Biochemist: The target is the DUF4351 domain-containing protein from Massilia horti, and the binder is a nanobody. Residues are numbered sequentially along each chain.
Target sequence: MQDICSLERERNLPYISSFERKGREEGLREGRLKGKQEMLRDLLRRRFGELPPSAEKRLANASLDELTAWSIAVLEAKTLERVFASG
Starting nanobody: QVQLQESGGGLVQAGGSLRLSCAASGNILSIDVAGWYRQAPGKEREFVAGIFSEDTEYADSVKGRFTISRDNAKNTVYLQMNSLKPEDTAVYYCAALIRGRPPAYWGQGTQVTVSS

Folding the sequences together gives this model.
């Protein structure tokens, strides 16, 4: 597939662009997710100290929407449990 | 000692604009996370806008009208409020996490009143 897509890029840019665009979009989404996870983990540690394993598991499995909601809550919440309840 | 101070509130006619500022005093490196919250009389405090590292988020009720920004050289966060409506009337609070400082900091609030 990759070799075929490379050849089609040389002769037919729409096909190569389609495969490359899809891969690029997923990579950007994964990077945004990982970046938000790392940022939020740092914020939570700064506010609440060392995170229990359950919190680390929730962060690792979170969607972008959950991470966004928790980031909105991190400044106001008084406890770690309250942050996670926001999502 | 680090403190946050809001300014720029006041009375404005519906359709008008205000720019709120939230200045962090003290010797700080940067503001990593900042947000604006508001509380109208008799209501719970609600999120308005936030900067979370490189991302910005807005409450649905202010999208397209309010813009949050940050000037790290001045250690200041701004909320530009355009097309103001009477329902935007509230005390506006800023909050921030500052690099190298463990607690979240909150300002004392600034009153915004939008007359019809």
């Amino acid at each position: 597939m990759q070799d075929i897509c490379s050849l089609e890029r040389e002769r037919n840019l729409p096909y190569i662009s389609s495969f490359e665009r899809k891969g690029r979009e997923e990579g950007l989404r994964e990077g945004r997710l990982k970046g938000k996870q790392e940022m939020l983990r740092d914020l939570l540690r700064r506010r609440f100290g060392e995170l229990p394993p359950s919190a680390e598991k929730r962060l690792a499995n979170a969607s972008l929407d959950e991470l966004t909601a928790w980031s909105i809550a991190v400044l106001e919440a008084k406890t770690l449990e309250r942050v996670f309840a926001s999502g | 000692q680090v403190q946050l101070q809001e300014s720029g509130g006041g009375l404005v006619q519906a359709g008008g604009s205000l720019r709120l500022s939230c200045a962090a005093s003290g010797n700080i490196l940067s503001i990593d996370v900042a947000g604006w919250y508001r509380q109208a009389p008799g209501k719970e405090r609600e999120f308005v806008a936030g900067i979370f590292s490189e991302d910005t988020e807005y409450a649905d009720s202010v999208k397209g009208r309010f813009t949050i920004s940050r000037d790290n050289a001045k250690n200041t966060v701004y909320l530009q409020m355009n097309s103001l409506k009477p329902e935007d009337t509230a005390v506006y609070y800023c909050a921030a996490l500052i690099r190298g400082r463990p607690p979240a900091y909150w300002g004392q609030g600034t009153q915004v009143t939008v007359s019809s």
Everything we say about structure or binding is a structure prediction model's reasonable guess, not a measurement. First step: predict the outcome of D32E + G35D on complex formation. In CDR1, Asp32 forms a salt bridge with the target's Arg46, and Gly35 just grazes the target's Leu75.

Structural biologist: Complex formation is predicted to be disfavoured, so the start remains the running best. The model finds no reliable pose for the variant. Glu32 keeps the negative charge, so an acidic side chain arriving beside Leu75 may be the problem, but the two changes can't be separated here.

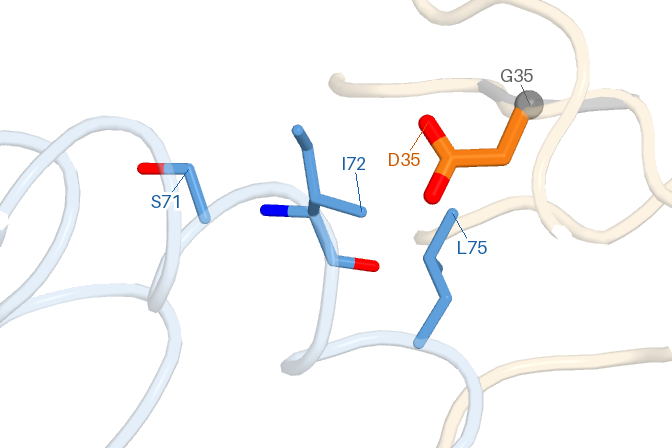
G35D in close-up, with the old side chain in gray, the new one in orange and the target's Ser71, Ile72 and Leu75 in blue. In every panel, a dashed line is a polar contact in that particular model; the discussion ignores those that don't recur across predictions.

Biochemist: Next, D55S + L97W. Asp55 in CDR2 forms salt bridges with the target's Arg32 and Lys36, and Leu97 in CDR3 packs against Leu43, Arg47 and Leu75. Is this variant a downgrade from the running best?

Structural biologist: Yes, a large predicted downgrade, and neither change is kept. Again no dependable pose emerges. Tryptophan may be too bulky for the space leucine fills, though the loss of Asp55's charge could also contribute.

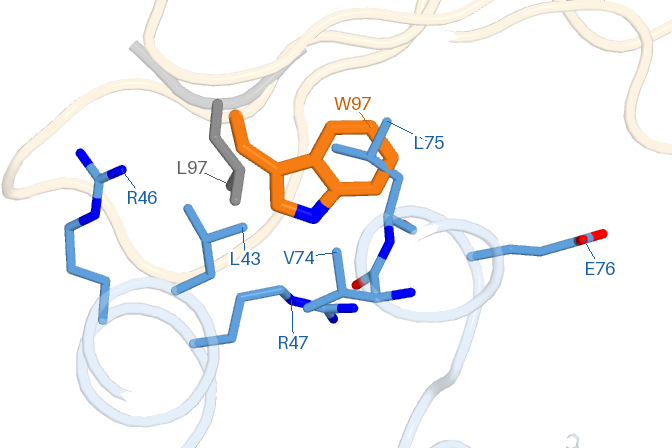
L97W in close-up, with the target's Leu43, Arg46, Arg47, Val74, Leu75 and Glu76.

Biochemist: Now G35N + P102T. Gly35 still only grazes Leu75, while Pro102 in CDR3 brushes the target's Arg46 and Arg47. Is the variant worse at binding than the running best?

Structural biologist: Yes, it is predicted to be worse, and the running best stands. The pose is lost once more. Asparagine is uncharged but much larger than glycine, so crowding at position 35 is a plausible cause; P102T can't be ruled out.

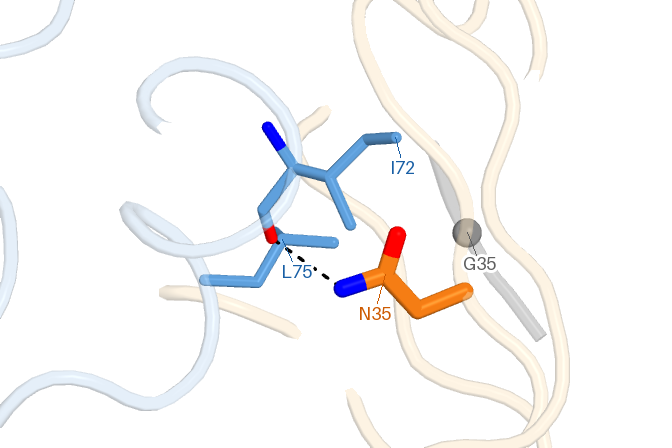
G35N in close-up, with the target's Ile72 and Leu75.

Biochemist: Suppose D32S + D55L + A104G were present. That removes Asp32's salt bridge with Arg46, Asp55's with Arg32 and Lys36, and the packing of Ala104, in CDR3, on Arg47. Would this be a poorer binder?

Structural biologist: No, about as good as before by prediction, so it isn't carried forward. Ser32 rests on Leu43, Leu55 packs on Lys36, Leu64 and Thr68, and Gly104 has no steady contact. Nearby, Glu54 picks up a salt bridge with Lys36, while Tyr37 loses a hydrogen bond to the backbone of Ile72. New packing may offset the lost charge pairs.

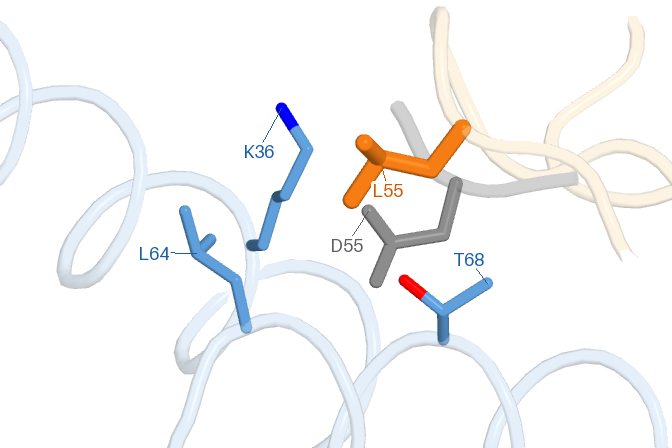
D55L in close-up, with the target's Lys36, Leu64 and Thr68.

Biochemist: Consider this statement: E54G + D55S would impair recognition of the target. In the running best, Glu54 has no steady contact, and Asp55 has its salt bridges with Arg32 and Lys36. True?

Structural biologist: Not true; recognition is predicted to improve, and both changes go into the new running best. Ser55 hydrogen-bonds to Lys36 and packs on Thr68, while Gly54 touches nothing steadily. Val33 also gains packing on Ile72. A small polar residue seems to suit this spot beside a lysine and a threonine, although E54G may share the credit.

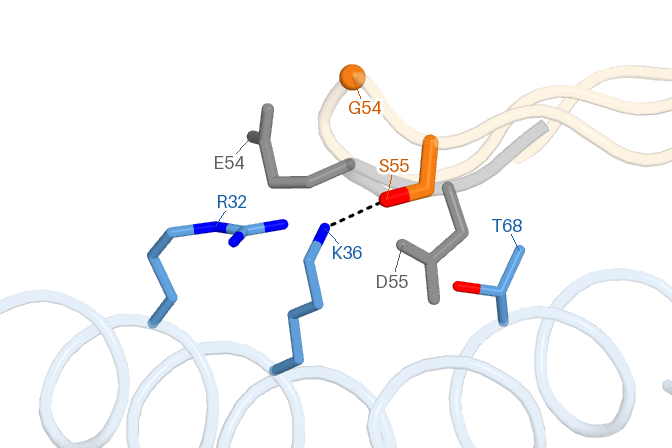
E54G and D55S in close-up, with the target's Arg32, Lys36 and Thr68.

Biochemist: Predict the outcome of R99D + A104V. Arg99 in CDR3 sits near Arg46, like charge facing like, and Ala104 now packs on Leu75.

Structural biologist: Complex formation is predicted to be disfavoured, and the running best is unchanged. Val104 packs on both Arg47 and Leu75, but Asp99 makes no steady contact, so the reversed charge earns no visible partner. Elsewhere Ser55 loses its hydrogen bond to Lys36 and Val33 its packing on Ile72, while Glu57 gains a salt bridge with Lys36. These mixed contacts don't clearly explain the result.

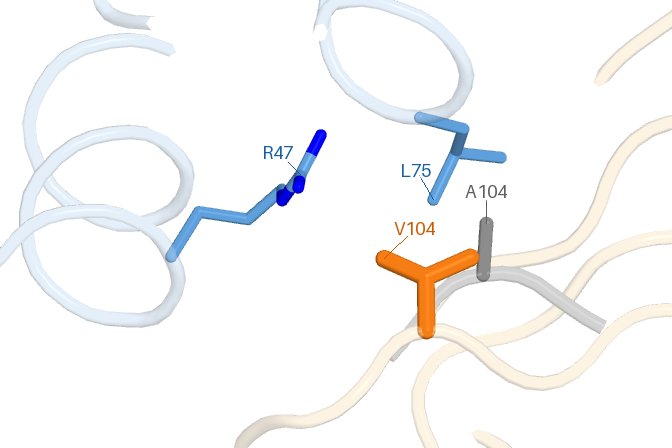
A104V in close-up, with the target's Arg47 and Leu75.

Biochemist: A single change next: A96W. Ala96, in CDR3, makes only slight contact with Leu75. Should the variant be considered a downgrade?

Structural biologist: Yes, a severe one by prediction, and alanine stays. The model can no longer place the binder with confidence. With nothing else altered, the change itself is responsible, and the likeliest reason is tryptophan's size.

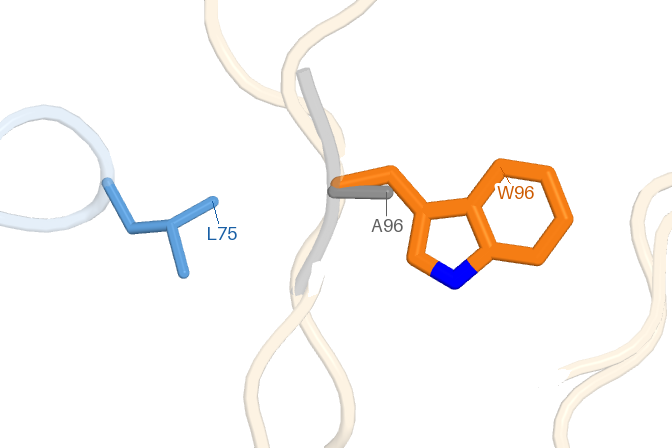
A96W in close-up, with the target's Leu75.

Biochemist: Then G50S + S55R + I98M. Gly50 in CDR2 barely meets Ile72, Ser55 hydrogen-bonds to Lys36 and packs on Thr68, and Ile98 in CDR3 makes a backbone hydrogen bond to Arg46. Is this variant worse at binding?

Structural biologist: Yes, much worse in the prediction, so all three are dropped. No trustworthy pose remains. Arg55 would bring a positive charge towards Lys36, which probably hurts, but the other two changes may matter as well.

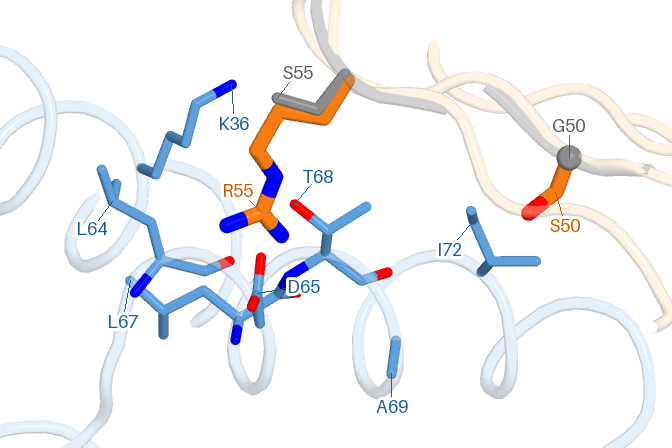
G50S and S55R in close-up, with target residues including Lys36, Leu64, Leu67, Thr68 and Ile72.

Biochemist: Suppose D32E + E57L were present. Asp32 packs on Leu43 and pairs with Arg46, and Glu57 in CDR2 packs on the target's Ala69. Would the binder be poorer?

Structural biologist: No, a better one is predicted, and both changes are carried forward. Glu32 keeps both of Asp32's contacts. Leu57 holds on to Ala69 and adds Ile72, as might be expected of a greasy side chain among nonpolar neighbours. The gain comes despite Ile98 losing its backbone hydrogen bond to Arg46.

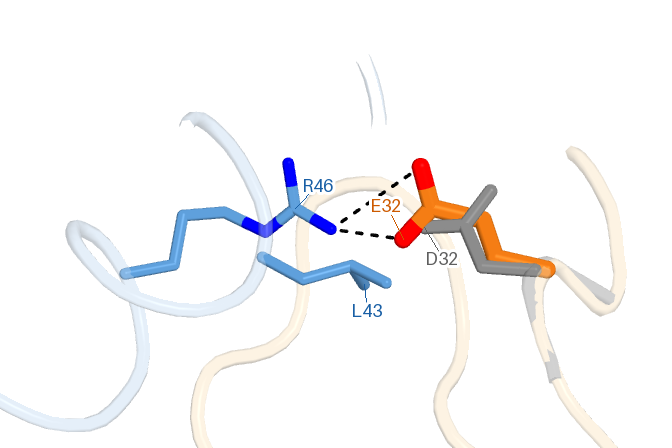
D32E in close-up, with the target's Leu43 and Arg46.

Biochemist: Another statement to judge: G50W + I51K would impair recognition. Both residues, neighbours in CDR2, touch Ile72 only lightly.

Structural biologist: True, recognition is predicted to be strongly impaired, and neither change is kept. Trp50 does find partners, packing on Met39, Leu43 and Ser71 and hydrogen-bonding to the backbone of Ser71, while Lys51 finds none. But the whole pose shifts, and Val33 loses Ile72. A large side chain replacing glycine may be pushing the binder out of place.

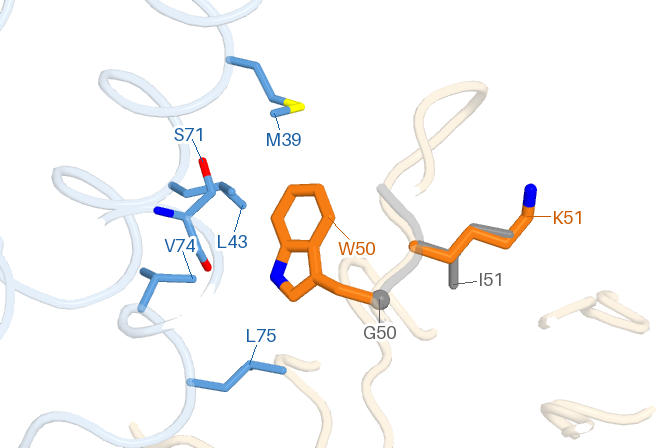
G50W and I51K in close-up, with the target's Met39, Leu43, Ser71, Val74 and Leu75.

Biochemist: Predict the outcome of A104T alone. Ala104 packs on Leu75.

Structural biologist: Complex formation is predicted to be favoured, and Thr104 joins the running best. It keeps the packing on Leu75 and adds hydrogen bonds to Arg47 and to the backbone of Leu75. The hydroxyl group is the likely source of the gain, since nothing else was changed.

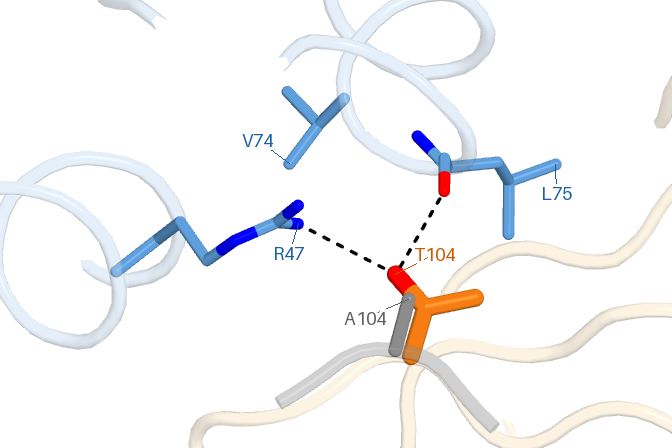
A104T in close-up, with the target's Arg47, Val74 and Leu75.

Biochemist: Now E32L + G35D. Glu32 packs on Leu43 and pairs with Arg46; Gly35 grazes Leu75. Upgrade or downgrade?

Structural biologist: A downgrade, and a large one by prediction; the running best holds. The pose collapses into uncertainty. Leu32 can't pair with Arg46, and Asp35 puts a charge beside Leu75, so either change could be to blame.

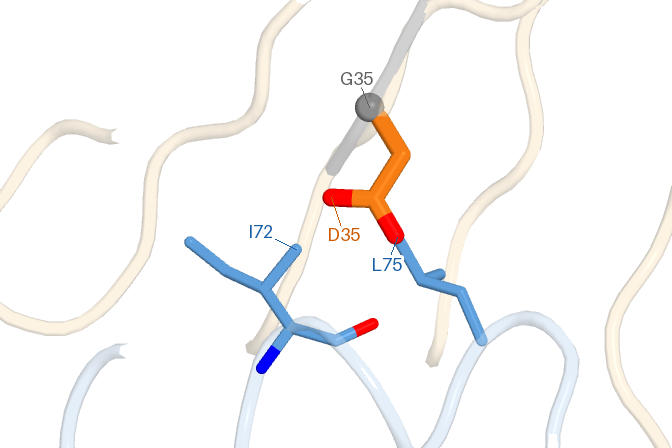
G35D in close-up, on the running best of this step, with the target's Ile72 and Leu75.

Biochemist: F52Q, by itself. Phe52 in CDR2 packs on Lys36, Met39 and Ser71. Is the variant worse than the running best?

Structural biologist: No, it is predicted to be equivalent, so phenylalanine stays. Gln52 still packs on Met39 and Ser71 and hydrogen-bonds to Lys36, while neighbouring Ser53 loses its backbone hydrogen bond to that same lysine. The polar gain and the losses may roughly cancel.

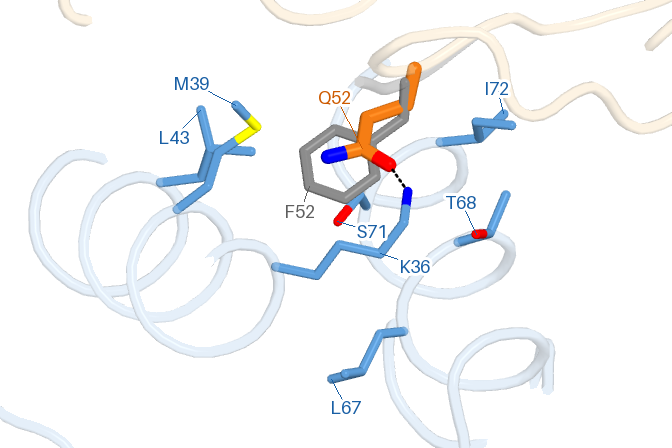
F52Q in close-up, with target residues including Lys36, Met39, Ser71 and Ile72.

Biochemist: Suppose F52L + G100S + R101L were present. Phe52 has the contacts just described, and Gly100 and Arg101, both in CDR3, barely reach Arg46. A poorer binder?

Structural biologist: No, about as good as before, the model suggests, and nothing is carried forward. Leu52 packs on Met39, Thr68 and Ile72. Ser100 still only brushes Arg46, whereas Leu101 and Ile98 each make a backbone hydrogen bond to it. Leucine seems able to stand in for phenylalanine by finding other nonpolar contacts.

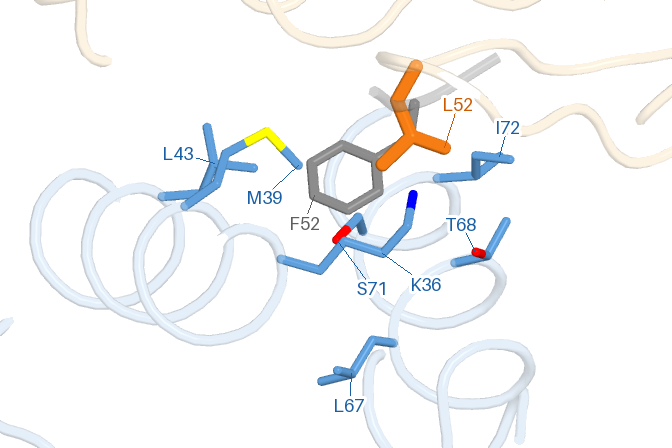
F52L in close-up, with target residues including Met39, Thr68, Ser71 and Ile72.

Biochemist: Statement: I51L + R99Q would impair recognition. Ile51 lightly touches Ile72, and Arg99 lightly touches Arg46.

Structural biologist: Not true; recognition is predicted to hold steady, and the running best is kept. Both new residues make the same faint contacts as the old ones. Side chains this marginal probably have little influence when swapped for others of similar size.

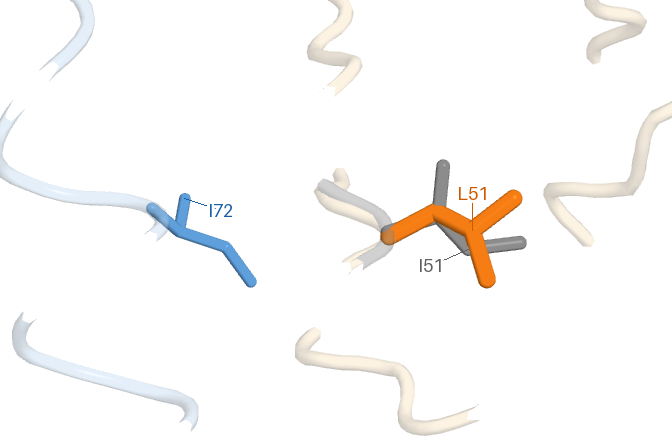
I51L in close-up, with the target's Ile72.

Biochemist: Predict the outcome of E32W + I51W + P102S. Glu32 packs on Leu43 and pairs with Arg46, Ile51 barely touches Ile72, and Pro102 brushes Arg46 and Arg47.

Structural biologist: Complex formation is predicted to be favoured, and all three changes enter the running best. Trp32 gives up the salt bridge but packs on Met39, Asp42 and Leu43. Ser102 hydrogen-bonds to the backbone of Arg46, and its own backbone bonds to Arg47. Trp51 still barely touches Ile72. Broad aromatic packing and the new hydrogen bonds may both help; their shares are unknown.

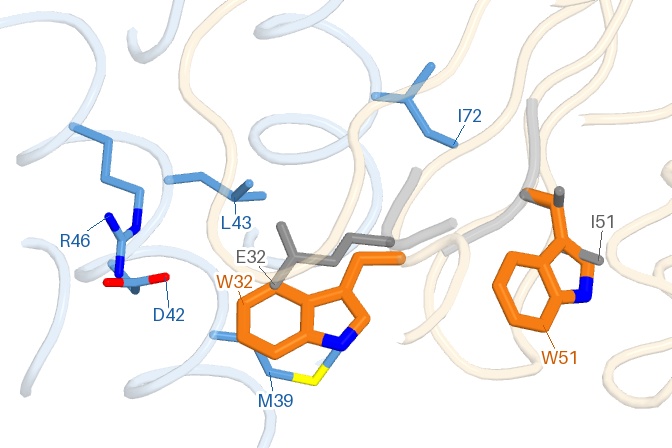
E32W and I51W in close-up, with the target's Met39, Asp42, Leu43, Arg46 and Ile72.

Biochemist: G35L on its own. Gly35 still just grazes Leu75. Is it a downgrade?

Structural biologist: Yes, a large predicted downgrade, and glycine stays. No credible pose survives. Leucine is nonpolar, like Leu75, so polarity is an unlikely culprit; size looks the better explanation.

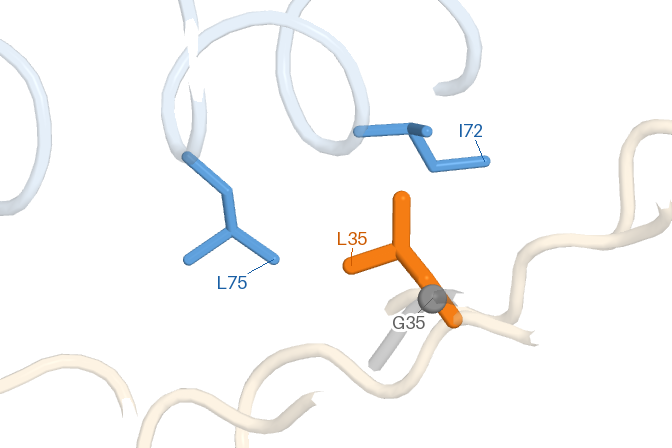
G35L in close-up, with the target's Ile72 and Leu75.

Biochemist: V33I + T104V. Val33 in CDR1 packs on Ser71, Ile72 and Leu75; Thr104 packs on Leu75 and hydrogen-bonds to Arg47 and the backbone of Leu75. Worse at binding?

Structural biologist: Yes, far worse by prediction, so both are rejected. Ile33 keeps its contacts and adds Leu43, and Val104 still packs on Leu75, but both of Thr104's hydrogen bonds vanish. Trp32, Phe52 and Leu97 each lose a contact too. Valine's lack of a hydroxyl is a likely factor, though V33I isn't cleared.

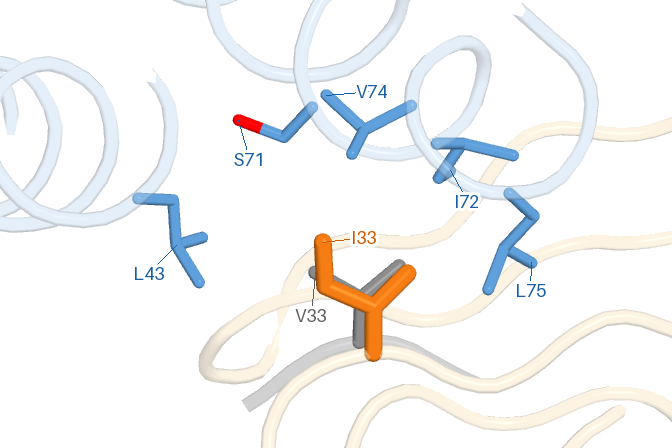
V33I in close-up, with the target's Leu43, Ser71, Ile72, Val74 and Leu75.

Biochemist: Suppose W32I + G50M + L57D were present. Trp32 packs on Met39, Asp42 and Leu43, Gly50 barely meets Ile72, and Leu57 packs on Ile72. A poorer binder?

Structural biologist: Yes, a much poorer one is predicted, and none of the three is kept. The model has no confident placement for it. Losing the aromatic ring, filling the glycine position and putting a charge near Ile72 could each do harm.

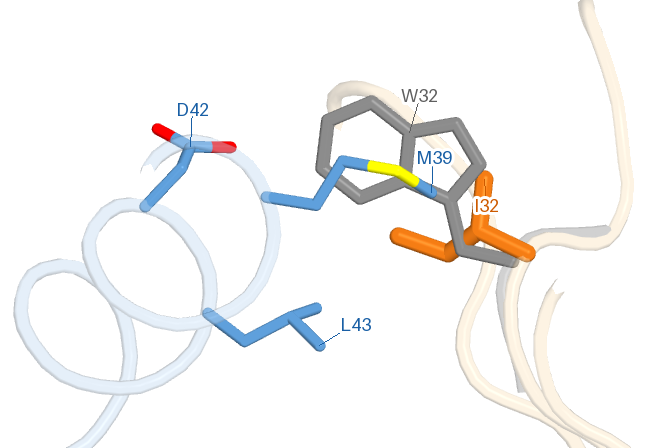
W32I in close-up, with the target's Met39, Asp42 and Leu43.

Biochemist: Which design ends up as the overall best?

Structural biologist: The one carrying D32W, I51W, E54G, D55S, E57L, P102S and A104T, predicted to be far better than the start.
Final nanobody: QVQLQESGGGLVQAGGSLRLSCAASGNILSIWVAGWYRQAPGKEREFVAGWFSGSTLYADSVKGRFTISRDNAKNTVYLQMNSLKPEDTAVYYCAALIRGRSPTYWGQGTQVTVSS

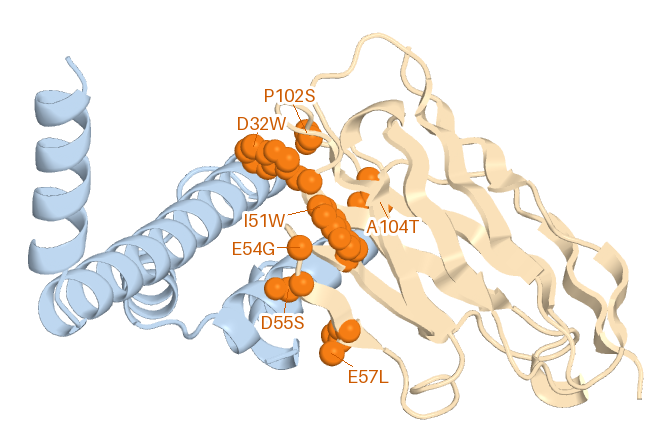
The whole final complex, with the target in pale blue, the binder in pale orange and the side chains that differ from the start as orange spheres.

Biochemist: So what does this target want from a binder?

Structural biologist: The predictions favor a nonpolar core edged with hydrogen bonds. Val33 and Leu57 cover Ile72, Leu97 covers Leu43 and Leu75, and Trp32 spreads over Met39 and Leu43. Position 32 also accepts an acid facing Arg46, but both variants with a plain aliphatic there fail, each alongside other changes. Position 52 tolerates phenylalanine, glutamine or leucine.

Around that core, small hydroxyl residues do well: Ser55 at Lys36, Ser102 at Arg46 and Thr104 at Arg47. Only the threonine was tested alone. In the framework, Arg45 pairs with the target's Glu76, and Tyr37, Phe47 and Trp106 add packing; none of these was varied.

Biochemist: And what should a designer avoid?

Structural biologist: Bulk where the binder runs close to the target. Every replacement of Gly35 is predicted to fail, including leucine alone, and so is tryptophan at Ala96. Gly50 looks equally strict, and tryptophan at Leu97 fares badly, but those were only tried in combination. The predictions also count, less certainly, against arginine at 55 near Lys36, aspartate at 57 near Ile72, and valine at 104, where the hydrogen bonds would be lost.